# Side-chain replacements in a nanobody against an MGS-like domain protein

Our target was an MGS-like domain-containing protein from Bacteroidota: MKNIVVIAHDAKKPELVQFLQERLEWLQGVNLLATGRTAEYIESKGIPCKHLSPGRSGGYTQITEMIDRGEVDIVIFLRDHKVVQPHHEDIRKLLEACNVHNIPLATNYASAELLIIGLIRKEVAERFKQKPE

The starting nanobody was this: EVQLVESGGGLVQPGGSLTLSCAASGFSVGLYYMAWYRQAPGKKRELVAGIILSSIIEYMDSVKGRFTISRDNAKNSVYLQMNSLRAEDTAVYYCARIIFTKDPEQEEKHWGQGTLVTVSS

The two are predicted to dock like this:
Amino acid sequence: MKNIVVIAHDAKKPELVQFLQERLEWLQGVNLLATGRTAEYIESKGIPCKHLSPGRSGGYTQITEMIDRGEVDIVIFLRDHKVVQPHHEDIRKLLEACNVHNIPLATNYASAELLIIGLIRKEVAERFKQKPE
Amino acid sequence: EVQLVESGGGLVQPGGSLTLSCAASGFSVGLYYMAWYRQAPGKKRELVAGIILSSIIEYMDSVKGRFTISRDNAKNSVYLQMNSLRAEDTAVYYCARIIFTKDPEQEEKHWGQGTLVTVSS
């Protein structure tokens, strides 16, 4: 199963849940991972996920290390442009790791939507090209 | 217990139509990728049509424009409308629930018993 990391700033957590709730079929085939407070919020809305450390407590670094080890397939980080005092260095390293390792990354809802629909269509098309069982 | 029960197969003349039905129990069809496969005598089972999100429906090339897959979440059922049937469409048709994974060899598939479609004059 693909390892999908999701992160959302507080104001974007409802939007992230809506995104996931509209794609439940896809979620059956993925390992969903989230930073601590994002994970708690998602599970409170009925969506199971693996809990990583809170972002402020080493979770961004944990994700970066997982990316470096090839353990992450996609990152969705719904960012709030109004956040004034983020963990800039840890987040910047995470985003750069996505670039270095060519990991699909979406930082807003529109990008996440296009990314995931494109992935699903590609996976379906590949299954129709396989030899008959 | 996951169960899929196909129905609606039968004998039909070339150019005819059939509607296949798949009644599911033990899970919700709206939460999984659902597909129809077929297996002709002496051949391997092949993917015919798949319905994944409400907007993602795919078909094998030879049935495009003739077959339509759909689902009804309230009846927990999946359908295959088959029009303009040809002798080459003769096969046992299977409804499938699929969970795609990163490793295709470990993909979980659940099958029904199948329903026979015979296209013959």

All structures and binding outcomes here came from computer prediction, and nothing was measured in the laboratory. Residues are numbered sequentially along each chain, not by an antibody scheme.

The site lay mainly on two helical stretches of the target, Glu22 to Gly29 and Ile117 to Phe128. The nanobody's CDR1 met the first, CDR2 and CDR3 reached both, and framework residues lay against the target's C-terminal end. Each step was compared with the best design so far, which we'll call the reference.

## Phe100 to Leu

We began in CDR3, where Phe100, resting against the target's Val124 and Arg127, became leucine. The replacement was predicted to improve binding and gave us a new reference. Leucine kept Arg127 and touched Glu123 instead of Val124. Perhaps it fitted the helix more easily in this setting, though the contacts hardly explained the gain.

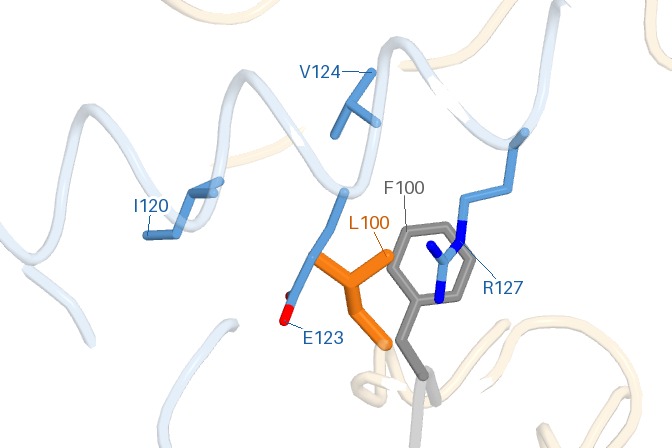
Phe100 to Leu, with the old side chain gray, the new one orange, and the target's Ile120, Glu123, Val124 and Arg127 blue. Here and below, any dashes link polar atoms that lie close in one sampled model; only those that persist from model to model count as bonds in the text.

## Ser55 to Phe and Glu105 to Ser

Two replacements came together. Ser55 in CDR2, which only grazed the target's Arg121, became phenylalanine, and Glu105 in CDR3, which had no lasting partner, became serine. Predicted binding was essentially unchanged, so the reference stayed. Phe55 reached the target's Ile117, while Ser105 stayed free. The binder's Ile56 lost that same Ile117, so one contact may simply have displaced another.

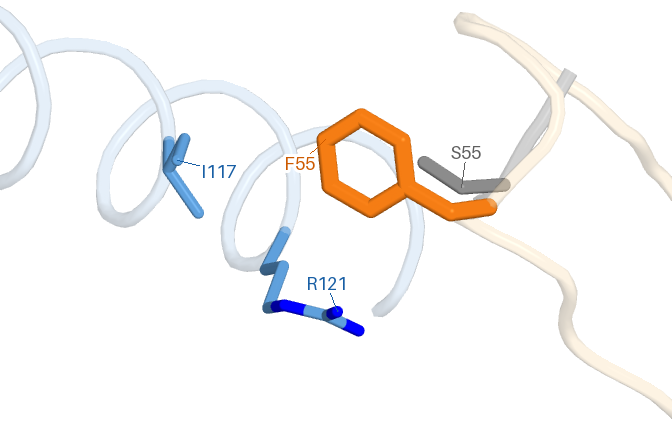
Ser55 to Phe beside the target's Ile117 and Arg121.

## Leu53 to Arg

Leu53 in CDR2 lay against the target's Arg23, Glu25 and Ile120, with a backbone hydrogen bond to Glu25. Arginine here was computed to be strongly unfavorable, and no reliable pose emerged. A long, charged side chain probably suited this partly nonpolar spot poorly, especially beside Arg23.

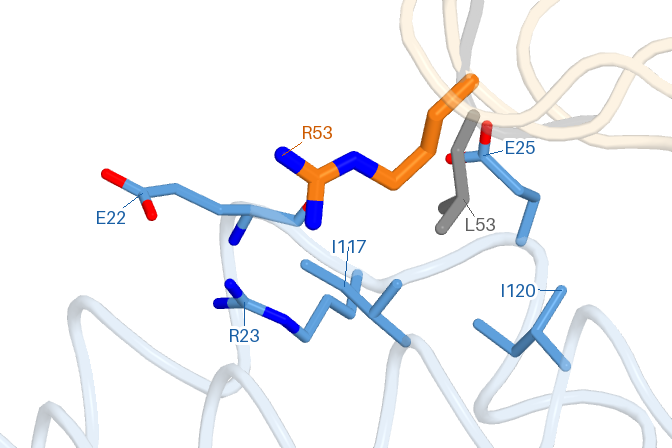
Leu53 to Arg among the target's Arg23, Glu25 and Ile120.

## Glu107 to Asp

Glu107 in CDR3 formed a salt bridge with the target's Arg127, and aspartate offered the same charge on a side chain one carbon shorter. This was expected to enhance affinity, and Asp107 joined Leu100 in the reference. The bridge survived, although the binder's Arg45 lost its backbone hydrogen bond to the target's Glu133. The shorter acid may have held Arg127 with less flexibility to give up.

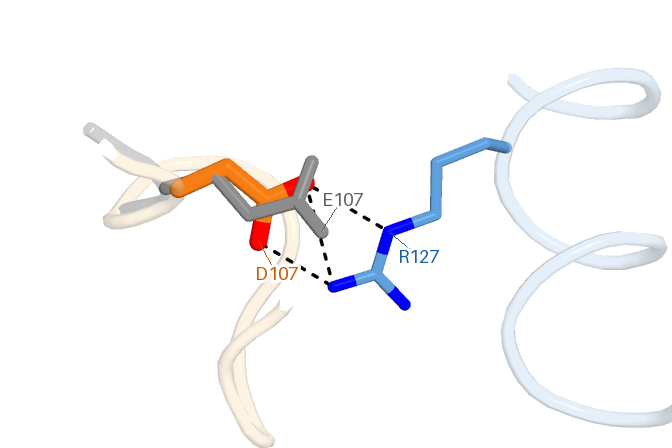
Glu107 to Asp opposite the target's Arg127.

## Tyr32 to Ala

Over in CDR1, Tyr32 leaned on the target's Gln28. With alanine in its place, the design came out far behind in the prediction and could not be placed with confidence. A methyl group presumably could not cover the surface that the ring had covered.

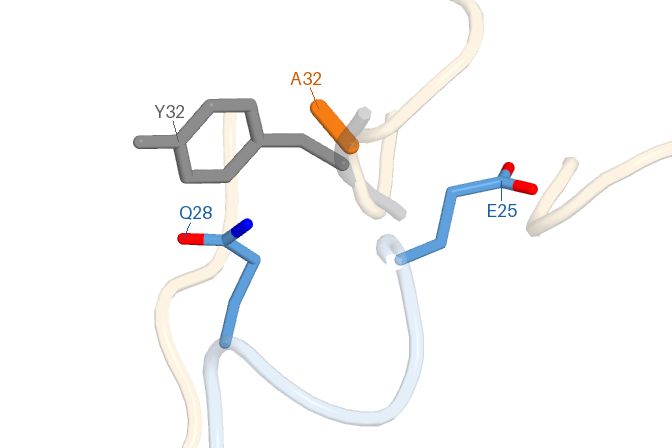
Tyr32 to Ala, laid onto the earlier design's pose, near the target's Glu25 and Gln28.

## Leu100 to Pro

In the reference, Leu100 now touched the target's Arg127 and made a backbone hydrogen bond to its Lys2. Proline was predicted to destabilize the complex. It only brushed the target's Gly29 and Arg127, and the hydrogen bond was gone. Proline restricts the backbone and has little reach, and either could have loosened this part of CDR3.

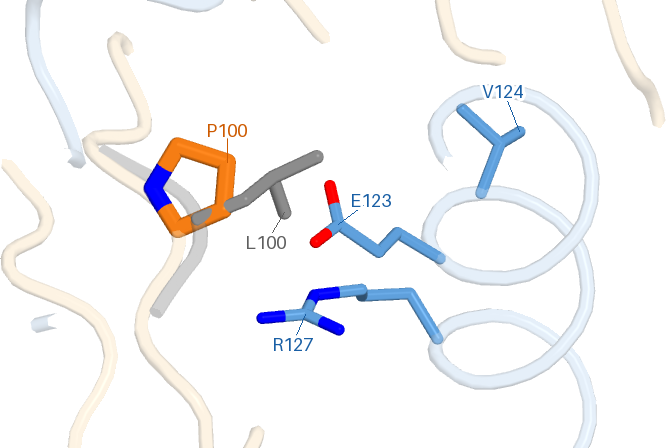
Leu100 to Pro by the target's Glu123, Val124 and Arg127.

## Tyr32 to Asn

We returned to Tyr32, the neighbor of the target's Gln28, this time with asparagine. The replacement was expected to reduce affinity sharply. Asn32 lost Gln28 and made only glancing contact with the target's Glu25. The binder's Arg45 and Lys109 gained contacts with the target's Glu133, but these apparently could not make up for the ring.

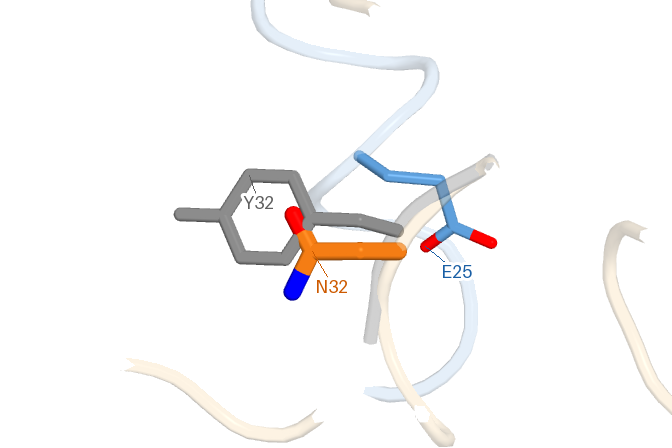
Tyr32 to Asn near the target's Glu25, with the old binder laid onto the new pose.

## Ser54 to Lys and Thr101 to Trp

Ser54 in CDR2, lightly touching the target's Glu25, became lysine. Thr101 in CDR3, with a backbone hydrogen bond to the target's Arg127, became tryptophan. Together they were predicted to impair binding.

Lys54 found no steady partner. Trp101 spread over the target's Lys2, Trp26, Gly29, Val30, Leu119 and Glu123, but the hydrogen bond disappeared. A broader footprint was no guarantee of a better design, though neither replacement could be blamed alone.

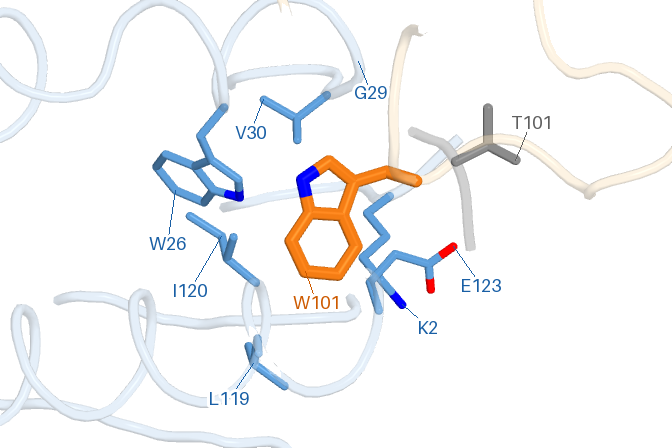
Thr101 to Trp among the target's Lys2, Trp26, Gly29, Val30, Leu119 and Glu123.

## Leu100 to Glu

Next, glutamate replaced Leu100, whose partners were the target's Lys2 and Arg127. The result was computed to be highly unfavorable, and the pose was uncertain. Despite those positive neighbors, the position seemed to need nonpolar packing, and the target's nearby Glu123 may have repelled another acid.

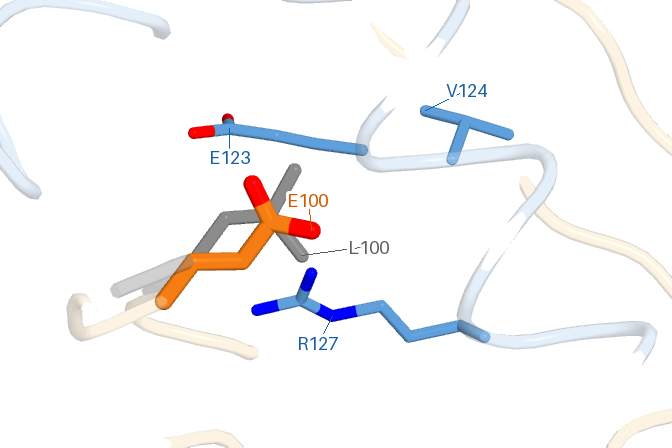
Leu100 to Glu, laid onto the earlier design's pose, with the target's Glu123, Val124 and Arg127.

## Asp107 to Tyr

Asp107, the salt-bridge partner of the target's Arg127, became tyrosine. This variant fell far behind in the prediction, with no dependable pose to inspect. A bulky, neutral ring cannot form a salt bridge, so losing the charge pair was the likely cause.

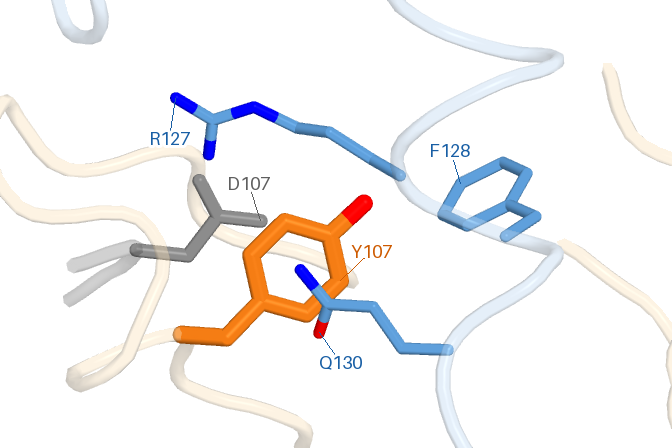
Asp107 to Tyr near the target's Arg127, Phe128 and Gln130.

## Ile56 to Phe

Ile56 in CDR2 sat on a helical patch formed by the target's Ile117, Ile120 and Arg121. Phenylalanine there was expected to reduce affinity. The ring kept Ile120 and Arg121 but exchanged Ile117 for Val124. Both side chains are hydrophobic, so shape probably mattered, with the compact, branched one fitting better.

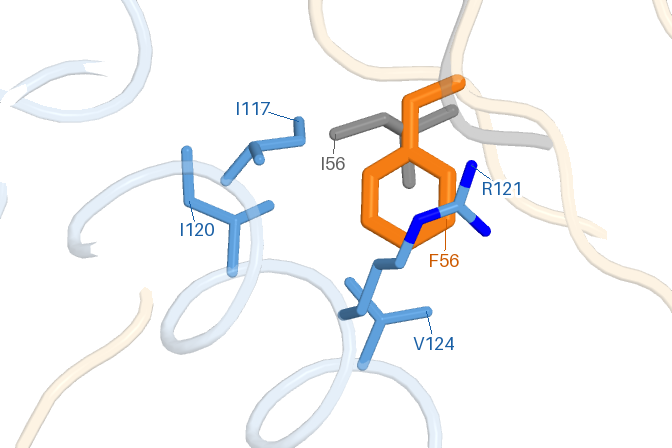
Ile56 to Phe against the target's Ile117, Ile120, Arg121 and Val124.

## Ile99 to Arg

Ile99 in CDR3 touched the target's Gln28, and replacing it with arginine was predicted to destabilize the complex. Arg99 still met Gln28 and added Gly29, so the contacts did not explain the loss. One possibility was the cost of partly burying an unpaired charge.

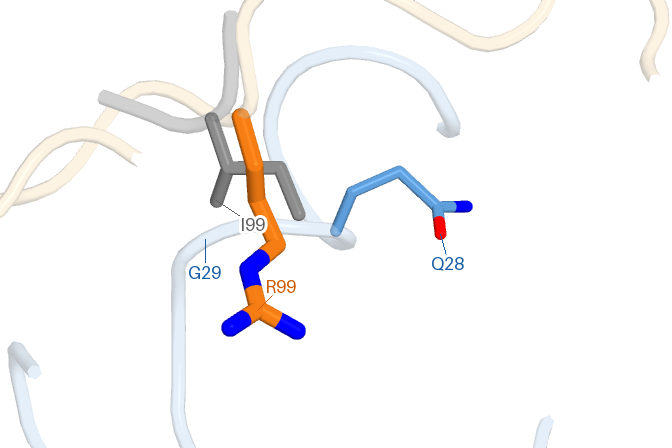
Ile99 to Arg beside the target's Gln28 and Gly29.

## Tyr33 to Gly

Tyr33 in CDR1 rested on the target's Val124, and glycine removed its side chain altogether. This was predicted to impair binding severely, and no convincing pose remained. The replacement may have both left a gap and made the loop more mobile.

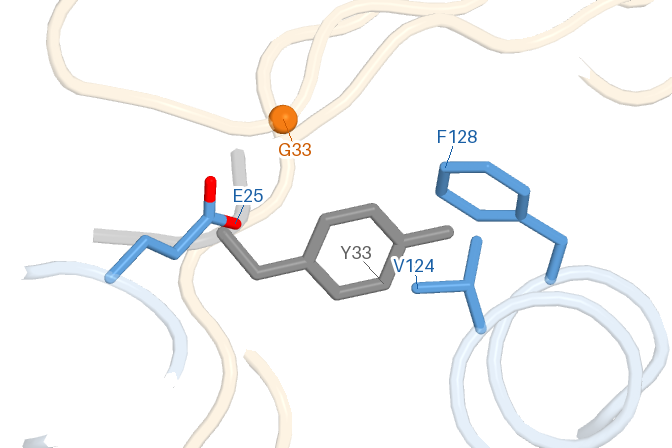
Tyr33 to Gly with the target's Glu25, Val124 and Phe128.

## Lys102 to Val and Asp107 to Thr

Two CDR3 residues changed here. Lys102, which touched the target's Lys2 and formed a salt bridge with its Asp73, became valine. Asp107, paired with the target's Arg127, became threonine. The combination was computed to be very unfavorable and gave no trustworthy pose. Losing both charge pairs was a plausible reason, but their separate shares were unknown.

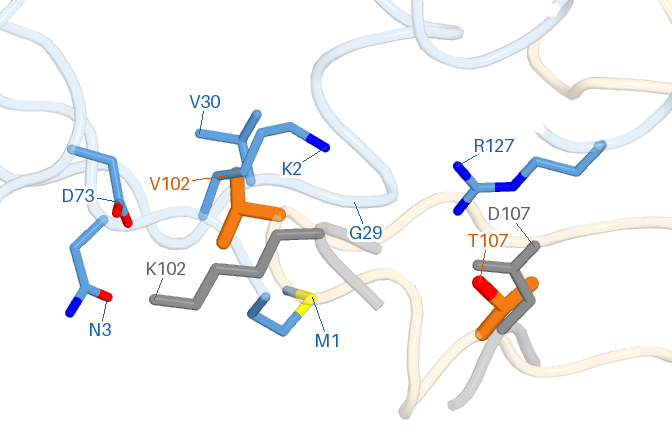
Lys102 to Val and Asp107 to Thr, laid onto the earlier design's pose, with the target's Lys2, Asp73 and Arg127.

## Leu53 to Met and Leu100 to Phe

Leu53, now lying against the target's Glu25 with a backbone hydrogen bond to it, became methionine. Leu100, contacting the target's Lys2 and Arg127, went back to phenylalanine. The pair was predicted to stabilize the complex and entered the reference alongside Asp107.

Met53 met the target's Arg23, and Phe100 covered its Glu123, Val124 and Arg127. Neighbors shifted too: the binder's Tyr33 moved to the target's Glu25 and Trp26, while the binder's Ile52 took over Val124. Since phenylalanine had earlier ranked behind leucine, the gain might have come from methionine or from the changed surroundings. No variant separated the two.

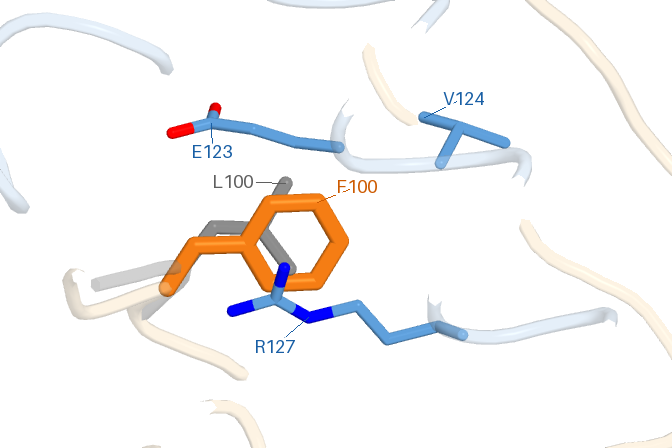
Leu100 to Phe against the target's Glu123, Val124 and Arg127.

## Tyr32 to Thr and Tyr59 to Trp

Tyr32, which now both touched and hydrogen-bonded to the target's Gln28, became threonine. Tyr59 in CDR2, scarcely reaching the target's Phe128, became tryptophan. The design came out far behind in the prediction, without a credible pose. That was consistent with the other losses of the Tyr32 ring, although tryptophan could also have contributed.

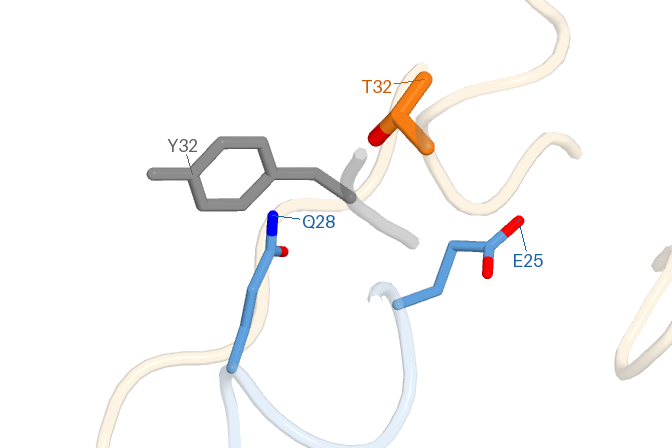
Tyr32 to Thr near the target's Glu25 and Gln28.

## The overall best: Leu53 to Met with Glu107 to Asp

The best design of the series came out far ahead of the start in the prediction, with a confidently modelled interface. With Phe100 restored, it differed only by Met53 and Asp107: EVQLVESGGGLVQPGGSLTLSCAASGFSVGLYYMAWYRQAPGKKRELVAGIIMSSIIEYMDSVKGRFTISRDNAKNSVYLQMNSLRAEDTAVYYCARIIFTKDPEQDEKHWGQGTLVTVSS

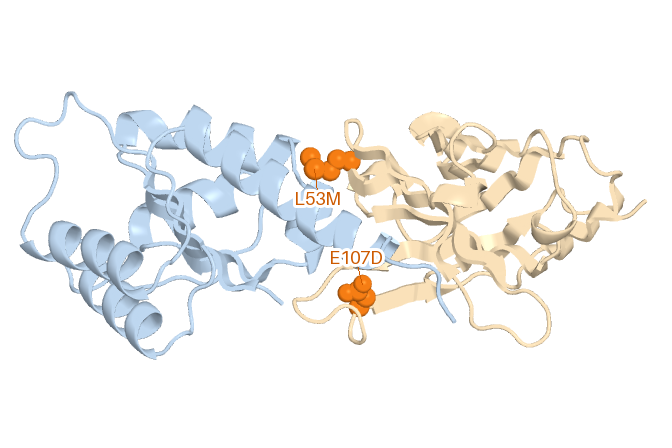
The whole final complex, with the target pale blue, the binder pale orange, and Met53 and Asp107 as orange spheres.

So what did this target want from a binder? The predictions favored an acid at binder position 107, preferably aspartate, facing the target's Arg127. They favored keeping the tyrosines at 32 and 33, which ended up against the target's Glu25, Trp26 and Gln28. Isoleucine was preferred at 56, on the target's Ile117 and Ile120 patch, and at 99, beside its Gln28. Binder positions 53 and 100 suited sizeable nonpolar side chains: leucine or methionine at the first, leucine or phenylalanine at the second. The best design also kept Lys102 paired with the target's Asp73, though that bridge was never tested alone.

The predictions disfavored arginine at binder positions 53 and 99, glutamate or proline at 100, small residues in place of the CDR1 tyrosines, and loss of the charge at 107. Extra bulk was no dependable help either, since larger side chains could touch more of the target and still come out behind.